# Antibody Fv variants against a bacterial STAS domain-containing protein

The starting design was an antibody Fv set against a largely helical face of a bacterial STAS domain-containing protein.

Target: MPIEYRKNLAVLTDNVTVEEAEGLLGWVQERPEARVDLAGCQHLHTAVLQVLMAADLRVTAWPADAELTAWLRTVLRDRQAA

Starting design: VH: QVQLQESGPGLVKPSETLSLTCTVSGFSIRIYLIHWVRQAPGKGLEWLGVISSVQNTYYNTPFTSRLTISVDTSKNQFSLKLSSVTAADTAVYYCARSIIFYFDHWGQGTLVTVSS VL: EIVLTQSPDFQSVTPKEKVTITCRASQSVGSTLHWYQQKPDQSPKLLIKHASTLVSGIPSRFSGSGSGTDFTLTINSLEAEDAATYYCQQPESLLSTFGQGTKLEIK

Here is the predicted structure of the unmutated complex.
């Protein structure tokens, strides 16, 4: 499963494809305190990235791949609660 | 009713900064992306960049050194600044809304002419 | 960068006839390709999303097809109000790109 949904945490792993984008969108819309764990993420489709950009959520862990992390940090600002 | 409306000066001198505002209404900006797209007279559409209500941004590569997109959530306003303009920046500038993939609502556009 | 190439650039058309416009992507975009109509002096309007899904409120004479790299917009019985420029668009690379446009004019 590319995305494992826990109560307020989505864990993205391996290759997260376009098929996951609408599910993730619906999930974050219902959870204003949603968080995302990207530690196991190897690749994510642009549609998934657009959901992460639009949603007000916090990244709890960045990908192990330094190049992917650097790329994601250019489009996702790291936001802290309060 | 969903509305987006661009505003700003119609004339900008070369080497100065072009500054535009997109004011939105009729929807919550929380889950949408706002894009800026321009169209030179008689030419096609050129995507400039995108911003979310929490300031996640991405710019088209040719513009990364000159373009700044920002948001004021208290006013439902998105802003575009393009520095060091030339005649090549003369265009109609649009803001447009998206959620995943496509632009479902567009502003009416505002013409900016770069001329001495 | 994914380049979208439309054909034709311009076409003079007769009302009631069928019109076909193509869009070719330099790389596969799956079915993530959208079509817009821009009438003179107006902003673009979304017609078709996801290659073939007609947007609510758009006349049924418009249809879309294709996947991968080759896409088609069809107007089955052209109306005079359909004189406009049509653009395809893809967001697959995060760099949203548009085709160069296809202008339709009434004869």
């Amino acid at each position: 499963m590319p995305i494992e949904y826990r109560k307020n945490l989505a864990v993205l792993t391996d290759n997260v494809t376009v098929e996951e984008a609408e599910g993730l969108l619906g999930w974050v819309q219902e959870r204003p305190e949603a968080r995302v764990d990207l530690a196991g993420c190897q690749h994510l489709h642009t549609a998934v990235l657009q959901v992460l950009m639009a949603a007000d959520l916090r990244v709890t862990a960045w990908p192990a791949d330094a190049e992917l992390t650097a790329w994601l940090r250019t489009v996702l600002r790291d936001r802290q609660a309060a | 009713q969903v509305q987006l409306q661009e505003s700003g000066p119609g004339l900008v001198k070369p080497s100065e900064t072009l500054s535009l505002t997109c004011t939105v209404s009729g929807f919550s900006i929380r889950i949408y992306l706002i894009h800026w797209v321009r169209q030179a007279p008689g030419k096609g559409l050129e995507w400039l960049g995108v911003i979310s209500s929490v300031q996640n941004t991405y710019y088209n590569t040719p513009f990364t050194s000159r373009l700044t997109i920002s948001v004021d959530t208290s006013k439902n306003q998105f802003s575009l600044k393009l520095s060091s303009v030339t005649a090549a920046d003369t265009a109609v500038y649009y803001c447009a809304r998206s959620i995943i993939f496509y632009f479902d609502h567009w502003g009416q556009g505002t013409l900016v002419t770069v001329s001495s | 960068e994914i380049v979208l190439t439309q054909s034709p650039d311009f076409q003079s058309v007769t009302p009631k006839e069928k019109v076909t416009i193509t869009c070719r992507a330099s790389q596969s975009v799956g079915s993530t390709l959208h079509w817009y109509q821009q009438k003179p002096d107006q902003s673009p309007k979304l017609l078709i999303k996801h290659a073939s899904t007609l947007v609510s409120g758009i006349p049924s004479r418009f249809s879309g097809s294709g996947s991968g790299t080759d896409f088609t917009l069809t107007i089955n019985s052209l109306e005079a109000e359909d004189a406009a420029t049509y653009y395809c668009q893809q967001p697959e690379s995060l760099l949203s790109t548009f085709g160069q446009g296809t202008k339709l004019e009434i004869k």

All structures and effects described here were computed, and they remain plausible predictions that have not been measured. Binder residues carry H: or L: for the heavy or light chain, target residues have no prefix, and numbering is sequential along each chain.

In CDR-H3, H:I100 lay among A21, E22, L25, A47 and V51, while the H:F101 backbone hydrogen-bonded to Q50. CDR-H2 held the M53 backbone through H:S52 and H:N56, and CDR-H1 met Q29, Q50, M53 and A54. CDR-L3 engaged H45, T46 and L49. Each design was compared with its parent, the best design up to that point.

## H:Y58N

H:Y58N, in CDR-H2, was predicted to disfavor binding. The tyrosine had rested against V75, whereas the asparagine design could not be placed reliably. Loss of the ring's nonpolar surface was a possible cause, and tyrosine stayed.

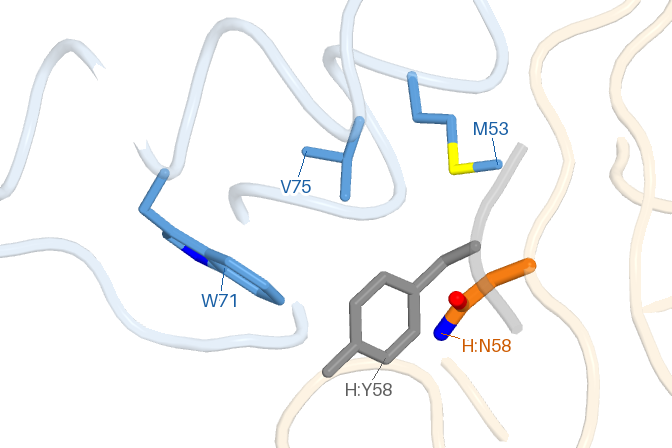
H:Y58N, with the old side chain in gray, the new one in orange, and target residues M53, W71 and V75 in blue. Here and below, any dashes link polar atoms that lie close in one sampled model; only those that persist from model to model count as bonds in the text.

## H:F101L

Modelled binding moved upward after H:F101L, and this design became the parent. Phenylalanine had contacted V18 and A47. Leucine lay against T46 and A47 and kept the backbone hydrogen bond to Q50, suggesting that a smaller aliphatic group fitted the start of this helix better.

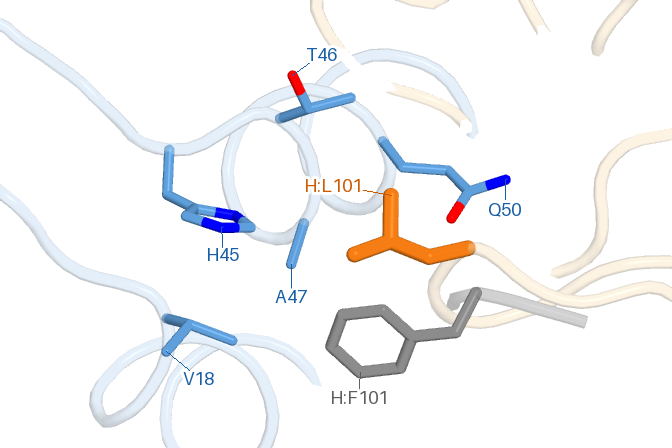
H:F101L beside V18, T46, A47 and Q50.

## H:N56L

H:N56L was strongly unfavorable for predicted binding and was dropped. Asparagine had hydrogen-bonded to R79 and to the backbones of M53 and R77. Leucine still touched M53 and R77, but its side chain cannot form such bonds, which probably explained much of the cost. H:S52 also lost its bond to M53, and L:L94 its packing against T46 and M53.

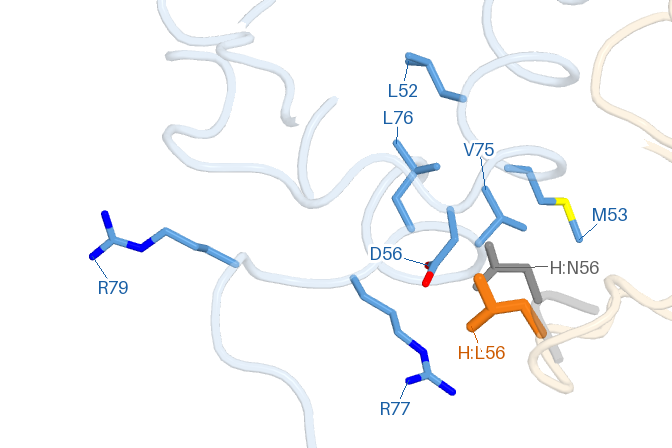
H:N56L among M53, L76, R77 and R79.

## H:V54K

With H:V54K, the Fv was expected to be a much looser partner, so valine remained. Both side chains contacted the target's loop at D56, but lysine formed no salt bridge there. H:S52 and H:N56 lost their bonds to the M53 backbone, and L:L94 left W71. The long side chain may have unsettled CDR-H2.

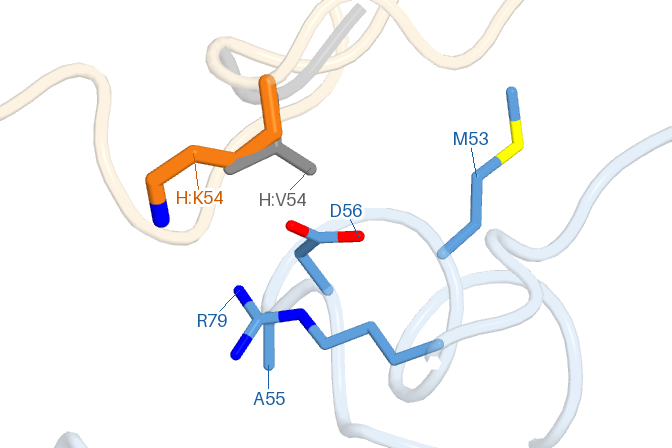
H:V54K near M53, D56 and R79.

## H:I31H

H:I31H, in CDR-H1, favored binding in the model and was carried forward. Isoleucine had touched L25 and Q29, while histidine met only Q29. H:S52 gained contact with A54, and H:R30 lost a hydrogen bond to the V28 backbone. A polar ring may suit the neighboring glutamine, but these mixed changes did not clearly explain the gain.

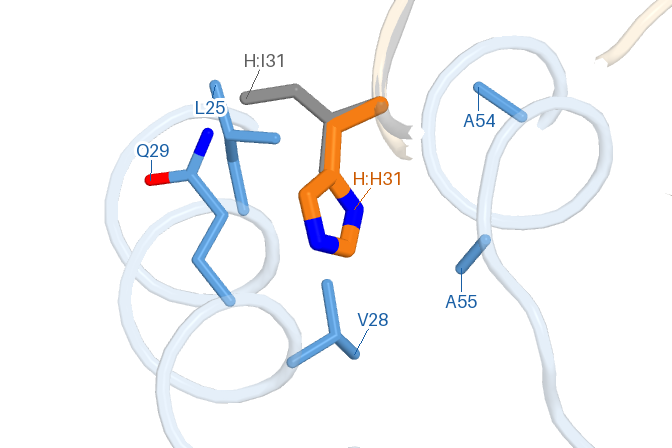
H:I31H alongside L25, V28 and Q29.

## H:S52L

Predicted binding fell sharply after H:S52L, and serine was retained. It had hydrogen-bonded to the M53 backbone while sitting against A54. The leucine design gave no dependable pose, but replacing a small hydroxyl group with nonpolar bulk plausibly removed the bond and crowded the site.

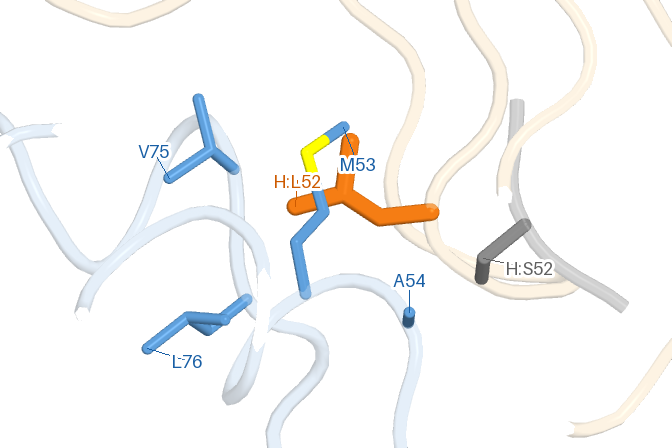
H:S52L laid onto the parent's pose, near M53 and A54.

## H:I100V

H:I100V was computed to be unfavorable for binding and was set aside. Isoleucine had spanned two helices, touching A21, E22 and L25 on one and A47 and V51 on the other. Valine, a carbon shorter, only grazed A47 and Q50 and apparently underfilled the space. H:Y58 also lost contact with W71.

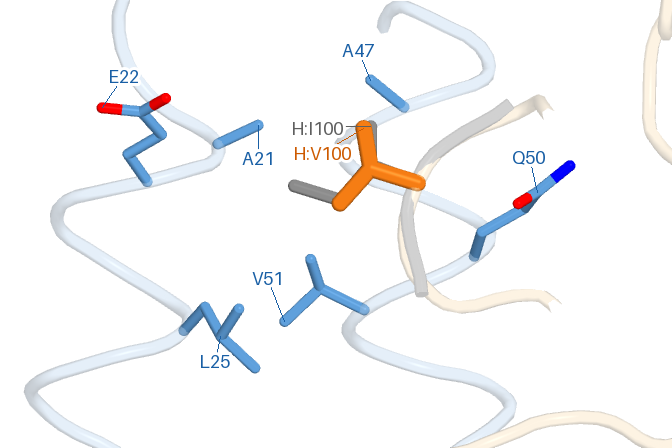
H:I100V amid A21, E22, L25, A47, Q50 and V51.

## H:Q55G

H:Q55G made the Fv a looser predicted partner, leaving the parent in place. Glutamine had leaned on the loop residue R77, whereas glycine made no lasting contact with the target. The missing packing was the simplest explanation.

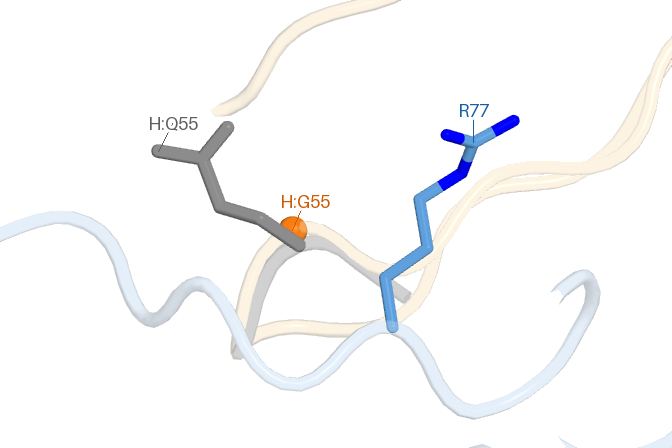
H:Q55G next to R77.

## H:V54E

H:V54E was predicted to disfavor binding heavily and was not kept. Valine had contacted D56, and the glutamate design's placement was uncertain. Repulsion from D56 was plausible, although charge alone could not explain why lysine had also fared badly.

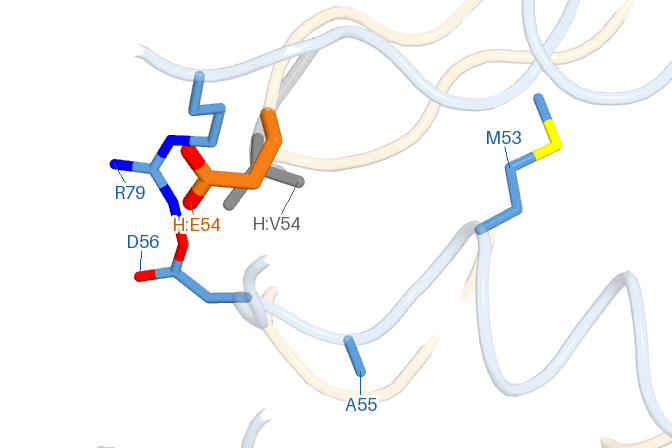
H:V54E with A55, D56 and R79.

## H:V54A

Modelled binding moved downward after H:V54A, though less than with lysine or glutamate, and valine again stayed. Alanine only brushed D56, so it was probably too small to reproduce valine's packing.

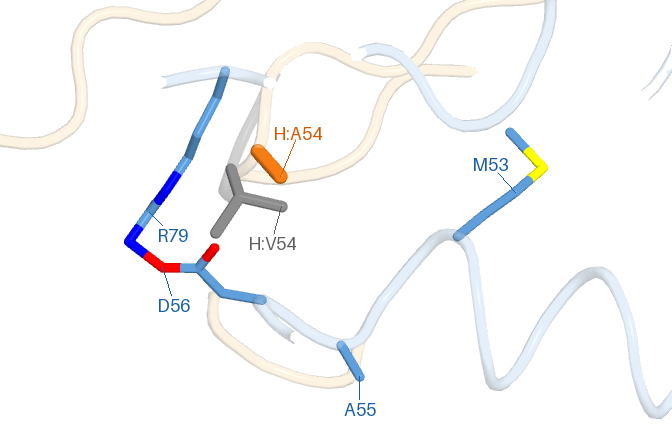
H:V54A beside A55 and D56.

## H:V54R

H:V54R was highly unfavorable for computed binding and was discarded. Arginine kept valine's contact with D56 and added a salt bridge to it, packing against R79 and a hydrogen bond to the D78 backbone. The H:Q55 backbone also gained a bond to R77. However, the new charge lay near R58 and R79, H:S52 left A54, and both H:S52 and H:N56 lost their bonds to M53. Lysine had broken the same bonds, suggesting that they mattered more than the added contacts.

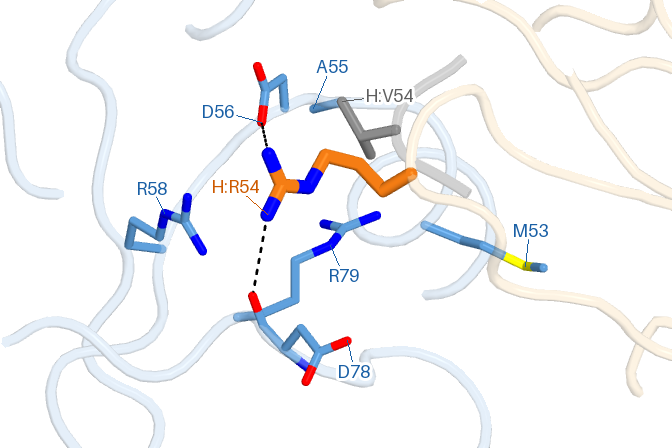
H:V54R among D56, R58, D78 and R79.

## H:I100M

An Fv carrying H:I100M was expected to hold the target more loosely, so isoleucine remained. Methionine reached A21 and L25 but gave up E22, A47 and V51, and H:S52 lost contact with A54. Together with the valine result, this suggested that spanning both helices took isoleucine's shape as well as its size.

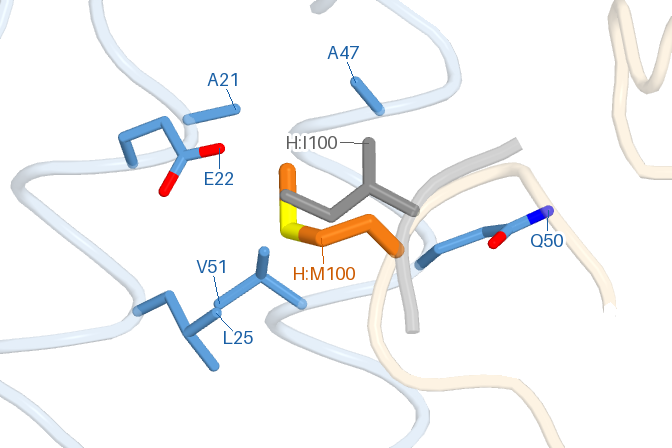
H:I100M with A21, E22, L25, A47 and V51.

## H:L101W

H:L101W, in CDR-H3, disfavored binding in the model, and leucine was kept. In this parent, leucine touched H45, T46 and A47. Tryptophan preserved the backbone bond to Q50 but lay against V18 and A47, as phenylalanine had. Both aromatic residues thus reached V18 at the expense of T46, apparently a poor exchange.

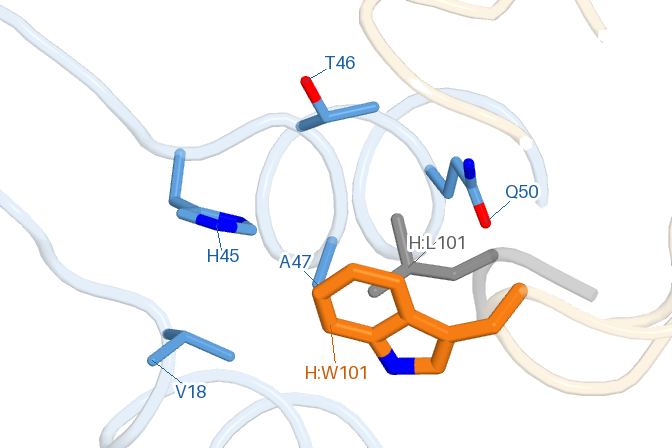
H:L101W near V18, H45, T46 and A47.

## L:P91S

Predicted binding rose sharply after L:P91S, and this design became the parent. Proline had only skimmed T46 and Q50, and serine only skimmed T46, so the main changes lay elsewhere in CDR-L3. L:E92 gained packing and a hydrogen bond with H45, plus a bond from its backbone to T46, contacts present at the start but absent from the immediate parent. L:S93 lost its backbone bond to T46, and L:L94 its packing against L49 and Q50. Removing proline's backbone constraint probably let the loop settle more favorably.

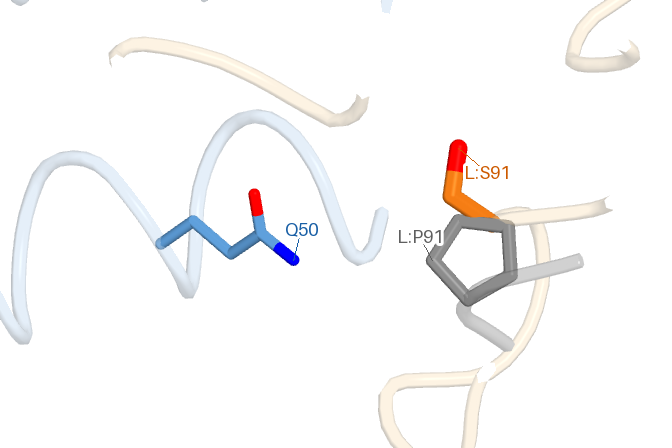
L:P91S beside Q50.

## H:Q55G on the L:P91S parent

On this parent, H:Q55G was about neutral for predicted binding and was not adopted. Glutamine and glycine both made only glancing contact with R77, although H:L33 lost its packing against M53. Glutamine had sat more firmly on R77 in the earlier comparison, so there may now have been less to lose.

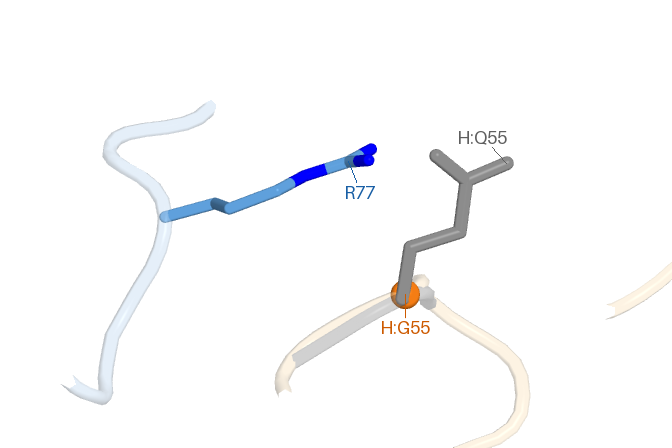
H:Q55G shown with R77.

## H:I31H/H:F101L/L:P91S

The best design combined H:I31H/H:F101L/L:P91S. It ranked far above the start in predicted binding, and its interface was modelled with confidence.

Final design: VH: QVQLQESGPGLVKPSETLSLTCTVSGFSIRHYLIHWVRQAPGKGLEWLGVISSVQNTYYNTPFTSRLTISVDTSKNQFSLKLSSVTAADTAVYYCARSIILYFDHWGQGTLVTVSS VL: EIVLTQSPDFQSVTPKEKVTITCRASQSVGSTLHWYQQKPDQSPKLLIKHASTLVSGIPSRFSGSGSGTDFTLTINSLEAEDAATYYCQQSESLLSTFGQGTKLEIK

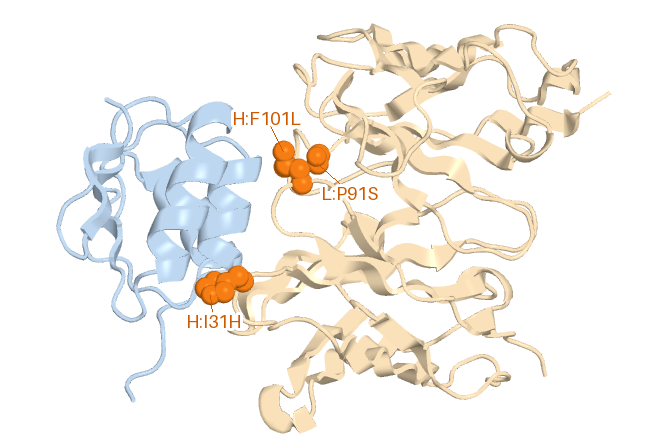
The whole final complex, with the target in pale blue, the binder in pale orange and the H:I31H/H:F101L/L:P91S side chains as orange spheres.

## What this target wants from a binder

The predictions favored closely fitted aliphatic side chains in CDR-H3: isoleucine at H:100 between the helices, and leucine at H:101 against T46 and A47. In CDR-H2, they favored small polar residues, H:S52 and H:N56, bonded to the M53 backbone, with compact H:V54 against D56 and aromatic H:Y58 over W71 and V75. Histidine was preferred to isoleucine at H:31, and serine to proline at L:91, where it accompanied L:E92 contacts with H45 and T46. The value of H:Q55 depended on the parent. H:L33, H:I99 and L:L94 supplied further nonpolar contact but were never varied.

The largest predicted penalties came from leucine at H:52 or H:56 and from long charged residues of either sign at H:54. The predictions also argued against alanine at H:54, asparagine at H:58, valine or methionine at H:100, and aromatic bulk at H:101.